# Side-chain swaps in a minibinder against a DUF4176 protein

The starting design was a helical minibinder of 71 residues, modelled against a DUF4176 domain-containing protein from Staphylococcaceae. All structures and binding outcomes described here were computed, not measured.

Target sequence: METIGSIIYLKEGSQKLMIINRGPIVEIENQKYMFDYSACKYPIGVVEDEIYYFNEENIDSVIFKGYSDQDEVRFQELFENMKQNLDSEIQRGEVTQQ

Starting design: MISFADLAEFYEMQIKEDPGPRGRELLRLFREFVSENPRPEIPISEFLRDARRFLDARGFARDFVRIFGVR

In silico complex, binder last:
């Protein structure tokens, strides 16, 4: 799993994105979805309505690997546990490129 | 069902990194919410709903959205 601050390209995108969250939960039409990542445009940063949500399988390439330490290791352990214990009210999010 | 303590730790890690007096108050309130919940296990969706209700009632609705998810 990529860390916060990692810079990536999506398989169907040409925009550099910087990862800002892991495990975001987004509510769309009263349904909750969990994605692996959210990101903003690099180097622009966070702009209203310009946050991208995607999963590990949507990443084409990693240009820069963000910082990682003991806190990151613990975070990924907790997040993996959460992914394996999603309840019926929370679905995996999907990018609409089938 | 997931351990309540694990969920609390996951979100506390994110709140602890929130700087300034408002972030410190959010952390204090979140810890109060955790201390008032005696359940060993909880569904993730129920945890989020309960945390949202608790924080909304105390004027921290936007902080909930920022830390726990995006609307």
């Amino acid at each position: 799993m990529e860390t916060i601050g990692s810079i990536i390209y999506l398989k169907e995108g040409s925009q550099k994105l910087m990862i800002i969250n892991r495990g975001p939960i987004v509510e769309i039409e009263n349904q909750k979805y969990m994605f692996d990542y959210s990101a903003c445009k690099y180097p622009i940063g966070v702009v209203e309505d310009e946050i991208y949500y995607f999963n590990e399988e949507n990443i084409d390439s990693v240009i820069f690997k963000g910082y990682s330490d003991q806190d990151e290791v613990r975070f990924q352990e907790l997040f993996e546990n959460m992914k394996q214990n999603l309840d019926s009210e929370i679905q995996r999010g999907e990018v609409t490129q089938q | 069902m997931i351990s309540f303590a694990d969920l609390a730790e996951f979100y506390e890690m994110q709140i602890k990194e929130d700087p300034g007096p408002r972030g410190r108050e959010l952390l204090r309130l979140f810890r109060e919410f955790v201390s008032e919940n005696p359940r060993p296990e909880i569904p993730i969706s129920e945890f989020l709903r309960d945390a949202r209700r608790f924080l909304d009632a105390r004027g921290f609705a936007r902080d909930f959205v920022r830390i726990f998810g995006v609307r």

The binder's first helix lay along a target helix, with binder Phe10 nestled among target Phe75, Leu78, Phe79 and Met82, and binder Glu9 forming a salt bridge with target Arg74. From the binder's third helix, Ile44 and Ser45 engaged the target loop around Asp87. Near the binder's C-terminus, Val70 paired its backbone with that of Ile25 in a target strand.

## 1. R49A

The R49A swap left predicted binding essentially unchanged, and the starting design was kept. Arg49, in the binder's third helix, had formed a salt bridge with target Glu89, whereas alanine made no lasting contact. That ion pair probably contributed little, as is common where water competes for the charges.

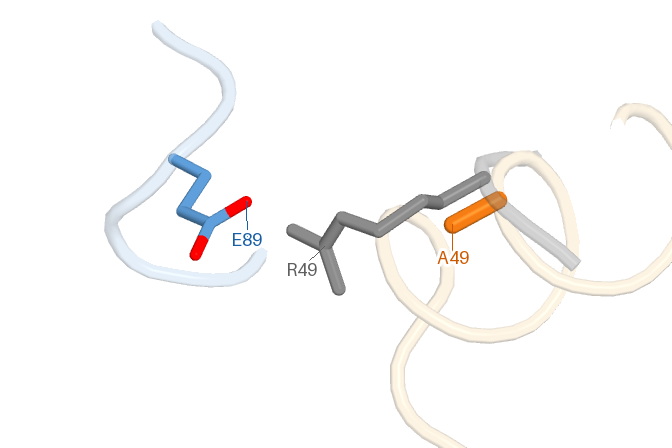
R49A beside target Glu89, with the old side chain in gray, the new one in orange and the target in blue. In every panel, a dashed line is a polar contact in that particular model; a bond that most other predictions lack is treated as absent in the text.

## 2. M1G+G69I

M1G+G69I was predicted to bind better and became the best design so far. Binder residue 1 only grazed target Asn85, whether methionine or glycine. In the binder's C-terminal loop, Gly69 had hardly reached target Ile25, but isoleucine rested against target Ile25, Glu27 and Lys32. This added packing was the likelier source of the gain, although neither swap was tested alone.

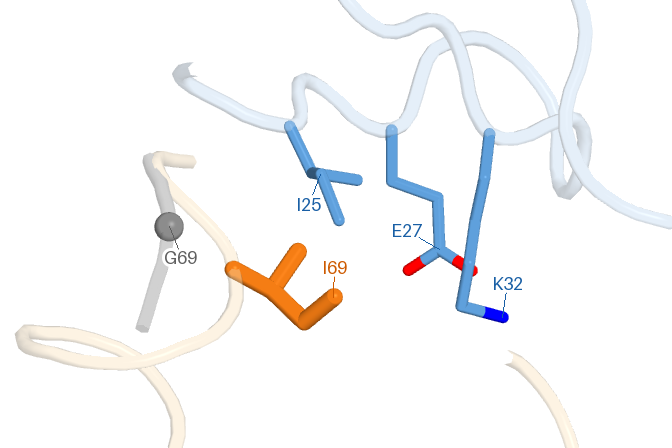
G69I with target Ile25, Glu27 and Lys32.

## 3. V34L+L48Y+V70L

The calculation strongly disfavored V34L+L48Y+V70L. Binder Val34 had made no stable contact, Leu48 had brushed target Ile25 and Ile90, and Val70 had bonded to the backbone of target Ile25 while leaning on target Tyr53. The variant could not be placed reliably. All three side chains grew, so crowding within the binder or at the strand was a possible cause.

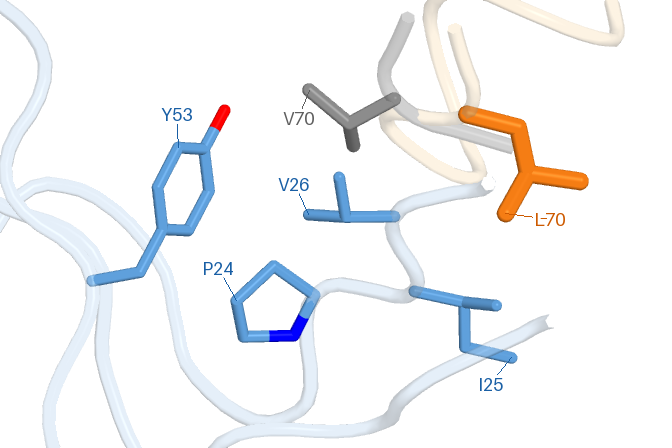
V70L with target Pro24, Ile25, Val26 and Tyr53.

## 4. S45K+F68W

S45K+F68W was a far poorer predicted binder than the best design so far. Binder Ser45 had hydrogen-bonded to target Asp87 through both backbone and side chain, while Phe68, in the binder's fourth helix, had only skimmed target Ile25. No dependable pose emerged. Lysine may have been too long to reproduce serine's close bond, or tryptophan too bulky for its surroundings.

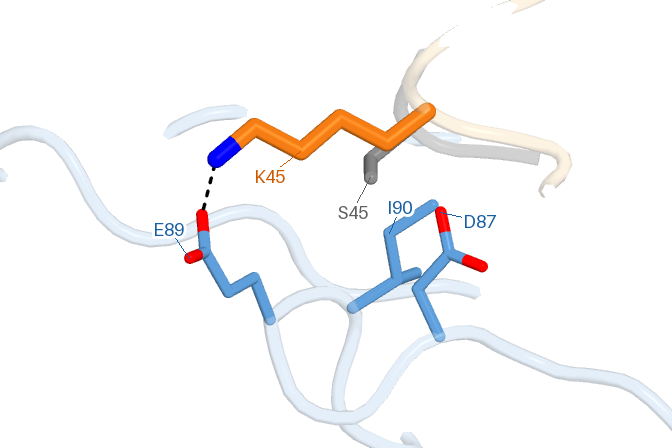
S45K with target Asp87, Glu89 and Ile90.

## 5. Q14K

Q14K was predicted to stabilize the complex and was carried forward. In the binder's first helix, Gln14 had simply lain against target Phe75. Lysine preserved that contact and added hydrogen bonds to target Asn21 and the backbone of target Arg22. It appeared to suit this mixed site because its methylene chain could cover the aromatic ring while its amino group reached polar partners beyond.

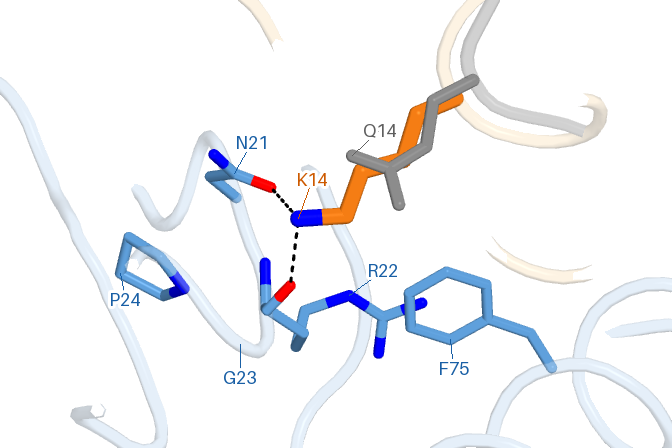
Q14K with target Asn21, Arg22, Gly23, Pro24 and Phe75.

## 6. K14Q+P43S+I69R

By the model, K14Q+P43S+I69R was much less likely to bind. Restoring binder Gln14 removed the bonds to target Asn21 and Arg22, while binder Ser43 touched target Asp87 as proline had. The binder's tail also shifted: Arg69 took over the backbone pairing with target Ile25 from Val70, and Arg71 paired with target Glu27. Losing the lysine probably explained part of the decline, and the shifted tail may have added to it.

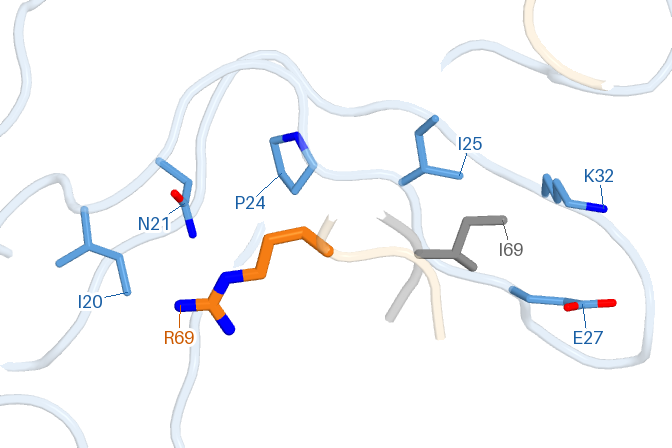
I69R with nearby target residues, including Asn21, Ile25, Glu27 and Lys32.

## 7. Y11H+I44L+V70A

Y11H+I44L+V70A was predicted to destabilize the complex severely. Binder Tyr11 and Ile44 had both contacted target Met82, the latter also reaching target Leu86 and Ile90, and binder Val70 had sat against target Val26. The variant had no trustworthy pose. Alanine offers less nonpolar surface than valine and favors strands less, but the loss could not be assigned to any one swap.

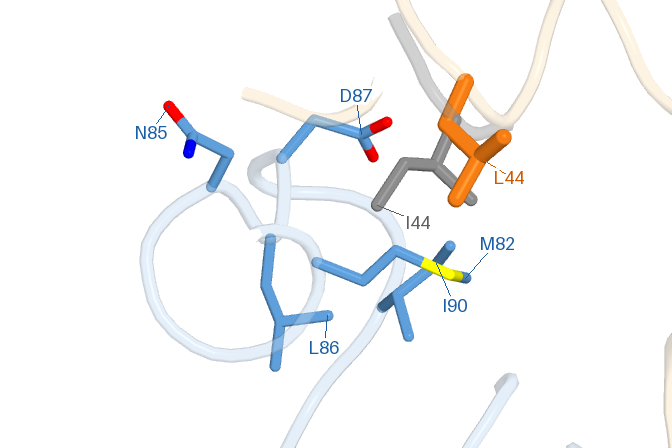
I44L, laid onto the earlier design's pose, with target Met82, Asn85, Leu86, Asp87 and Ile90.

## 8. I2Q+E17Q+I44L

The calculation favored I2Q+E17Q+I44L, making it the best design so far. Binder Ile2 had packed against target Asn81, Met82 and Asn85; glutamine stayed against the last two and hydrogen-bonded to their backbones, plausibly satisfying carbonyls near the helix end. Binder Leu44 retained contact with target Met82, Asp87 and Ile90 but not Leu86, and binder residue 17 stayed off the interface.

Elsewhere, binder Arg71 gained a salt bridge with target Glu27, and binder Tyr11 left target Met82. Since Leu44 was tolerated here, the previous variant had more likely suffered from Y11H or V70A.

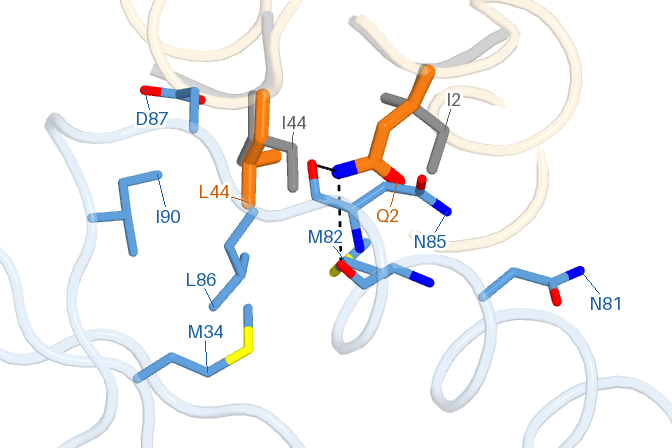
I44L and I2Q with target residues including Asn81, Met82, Asn85, Asp87 and Ile90.

## 9. D6V+M13N+V70L

D6V+M13N+V70L was predicted to bind far worse. Binder Asp6 had formed a salt bridge with target Arg74, and binder Met13 had covered target Asp71 and Phe75. Valine cannot supply that charge, and asparagine is shorter and more polar than methionine. V70L, at the strand pairing, again accompanied a large loss, but without a reliable pose or a separate test its role remained uncertain.

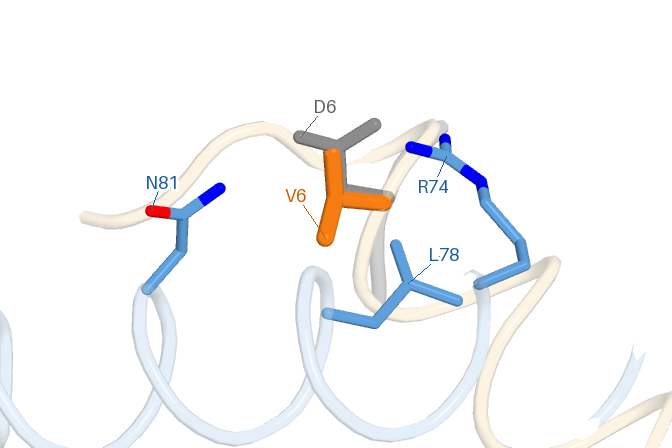
D6V, superimposed on the earlier design's pose, with target Arg74, Leu78 and Asn81.

## 10. E9G

E9G alone produced a much poorer predicted binder. Binder Glu9 had packed against target Arg74 and Leu78 and paired with the arginine's charge, whereas glycine scarcely reached the leucine. Salt bridges from binder Asp6 to target Arg74 and from binder Arg71 to target Glu27 also vanished, and new contacts elsewhere did not compensate. Lost packing, lost charge and glycine's tendency to loosen helices may all have contributed.

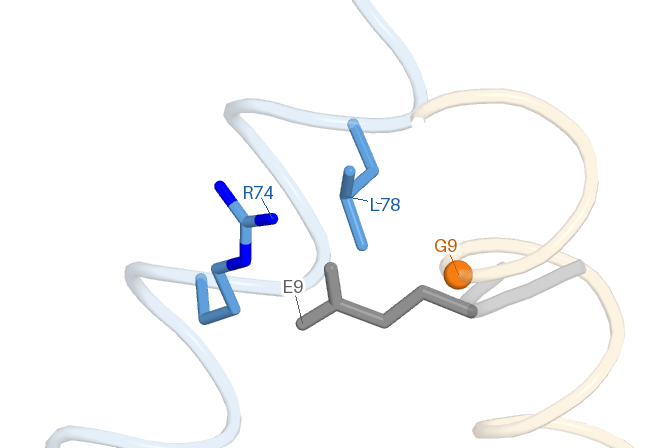
E9G with target Arg74 and Leu78.

## 11. E9D+K14I+I69M

The model rated E9D+K14I+I69M far less likely to bind. With no credible pose, only the former contacts offered clues. Aspartate shortened the binder's reach toward target Arg74 and Leu78, isoleucine could not donate lysine's hydrogen bonds to target Asn21 and Arg22, and flexible methionine replaced a branched side chain beside target Ile25 and Lys32.

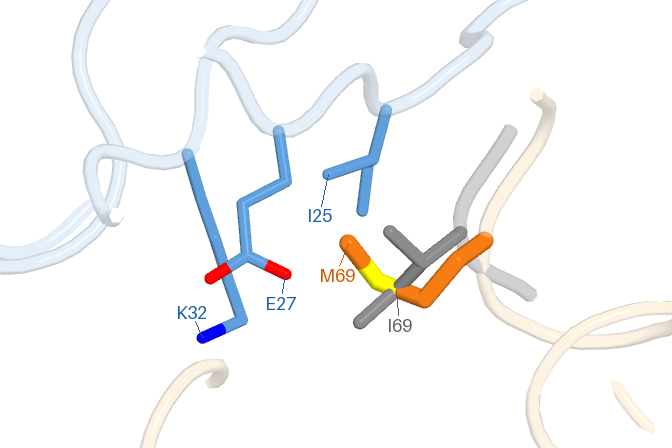
I69M with target Ile25, Glu27 and Lys32.

## 12. G23A

G23A made no appreciable difference to predicted binding and was not retained. Neither residue at this position in the binder's second helix held any contact with the target. Alanine generally suits helices better than glycine, but no benefit was apparent here.

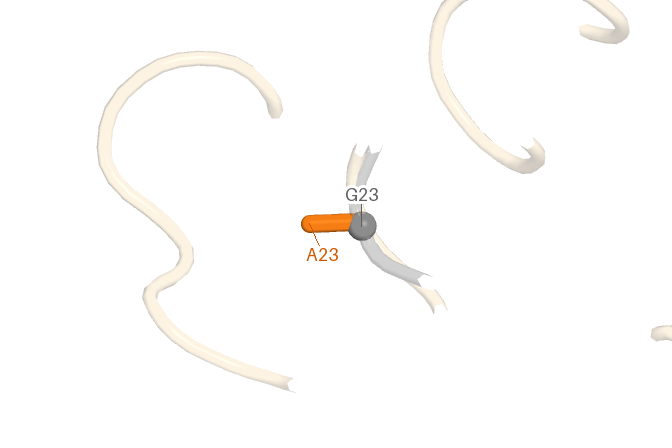
G23A, with no target residue near enough to be drawn.

## 13. L44I+I67V

L44I+I67V was disfavored by the calculation. Binder Ile44 regained target Leu86, binder Tyr11 returned to target Met82, and binder Gln2 bonded to the side chain of target Asn85 instead of its backbone. Residue 67, in the binder's fourth helix, remained outside the interface. These contacts did not clearly explain the decline.

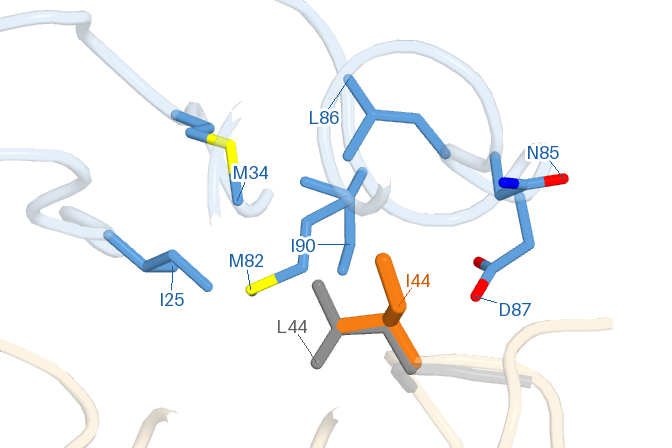
L44I with target residues including Met82, Leu86, Asp87 and Ile90.

## 14. E9R+L44F

E9R+L44F was predicted to bind worse than the best design so far. Binder Arg9 still lay against target Leu78 but lost the salt bridge, bringing a like charge near target Arg74. Binder Phe44 additionally reached target Ile25 and Leu86, while binder Pro43 parted from target Asp87. The decline was smaller than with E9G, suggesting that packing or helix stability at binder position 9 mattered alongside charge, though the second swap blurred the comparison.

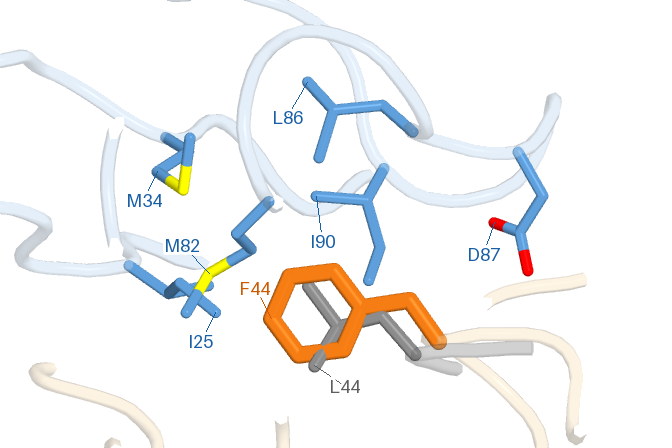
L44F with target Ile25, Met34, Met82, Leu86, Asp87 and Ile90.

## 15. D6N+L7E+F10I

D6N+L7E+F10I was predicted to destabilize the complex greatly. Binder Asn6 gave up target Arg74 and Leu78 for Asn81. Binder Glu7 bonded to target Asn85 but placed a charge against nonpolar target Met82, and binder Gln2 lost contacts with both. Binder Ile10 touched the same residues as phenylalanine, though perhaps filling the space less well. Any of these changes could have been costly.

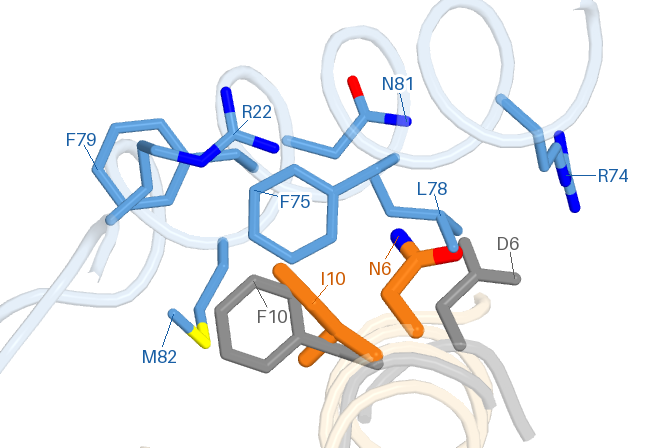
F10I and D6N with target residues including Arg74, Phe75, Leu78, Phe79, Asn81 and Met82.

## 16. S35A+P43A+D56E

S35A+P43A+D56E was a better predicted binder, and all three swaps were kept. In the loop before the binder's third helix, Ala43 rested on target Asp87 just as proline had, while binder residues 35 and 56 made no persistent contact. The interface thus offered no explanation. Alanine and glutamate favor helices more than serine and aspartate, so a steadier binder fold was one possibility.

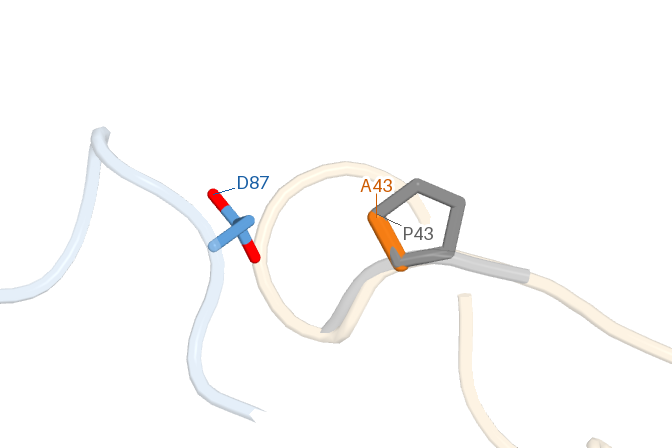
P43A beside target Asp87.

## 17. M13R+F68I

The calculation heavily disfavored M13R+F68I. Binder Met13 had lain across target Asp71 and Phe75, and binder Phe68 had lightly touched target Ile25. The variant could not be positioned with confidence. Arginine may have been unwelcome near target Arg74, or removing the aromatic ring may have disturbed the binder's own packing.

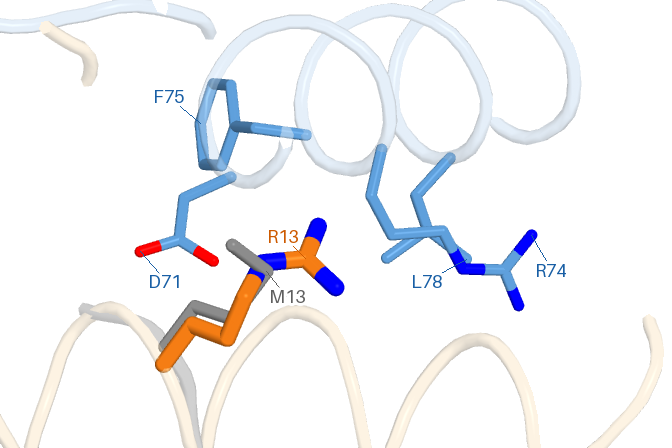
M13R, laid onto the earlier design's pose, with target Asp71, Arg74, Phe75 and Leu78.

## The final design and the target's preferences

Variant 16 was the best overall and was predicted to bind far better than the starting design. It carried M1G+I2Q+Q14K+E17Q+S35A+P43A+I44L+D56E+G69I.

Final design: GQSFADLAEFYEMKIKQDPGPRGRELLRLFREFVAENPRPEIALSEFLRDARRFLEARGFARDFVRIFIVR

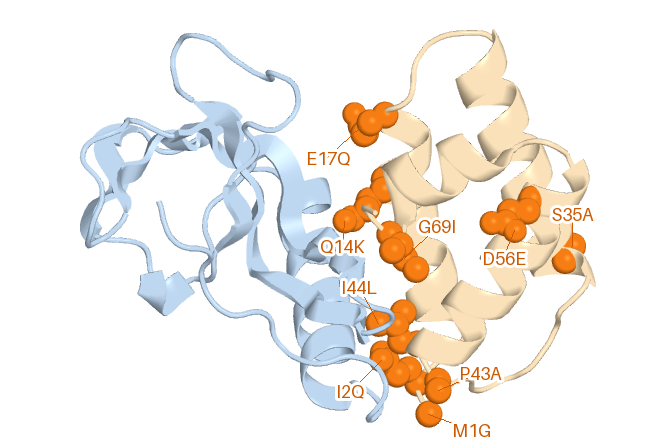
The final complex, with the target in pale blue, the binder in pale orange and side chains that differ from the start as orange spheres.

Along the target helix, the predictions favored a nonpolar binder face of Leu7, Phe10 and Met13 over the patch running from target Phe75 to Met82. Polar binder residues bordered it: acidic Asp6 and Glu9 for target Arg74, a long hydrogen-bond donor, Lys14, for target Asn21 and Arg22, and the amide of Gln2 for the backbone of target Met82 and Asn85. Of these, only Glu9 and Lys14 were supported by single swaps.

At the target loop, the favored designs set aliphatic Leu44 against target Met82 and Ile90, and small, polar Ser45 against target Asp87. At the target strand, they combined branched, nonpolar Ile69 with Val70, whose backbone paired with target Ile25 and Glu27. The salt bridge from binder Arg49 appeared dispensable.

The predictions argued most directly against glycine at binder position 9. More tentatively, because the swaps came in groups, they disfavored removing the acids facing target Arg74, adding charge to the nonpolar face, and replacing binder Ser45, Phe68 or Val70.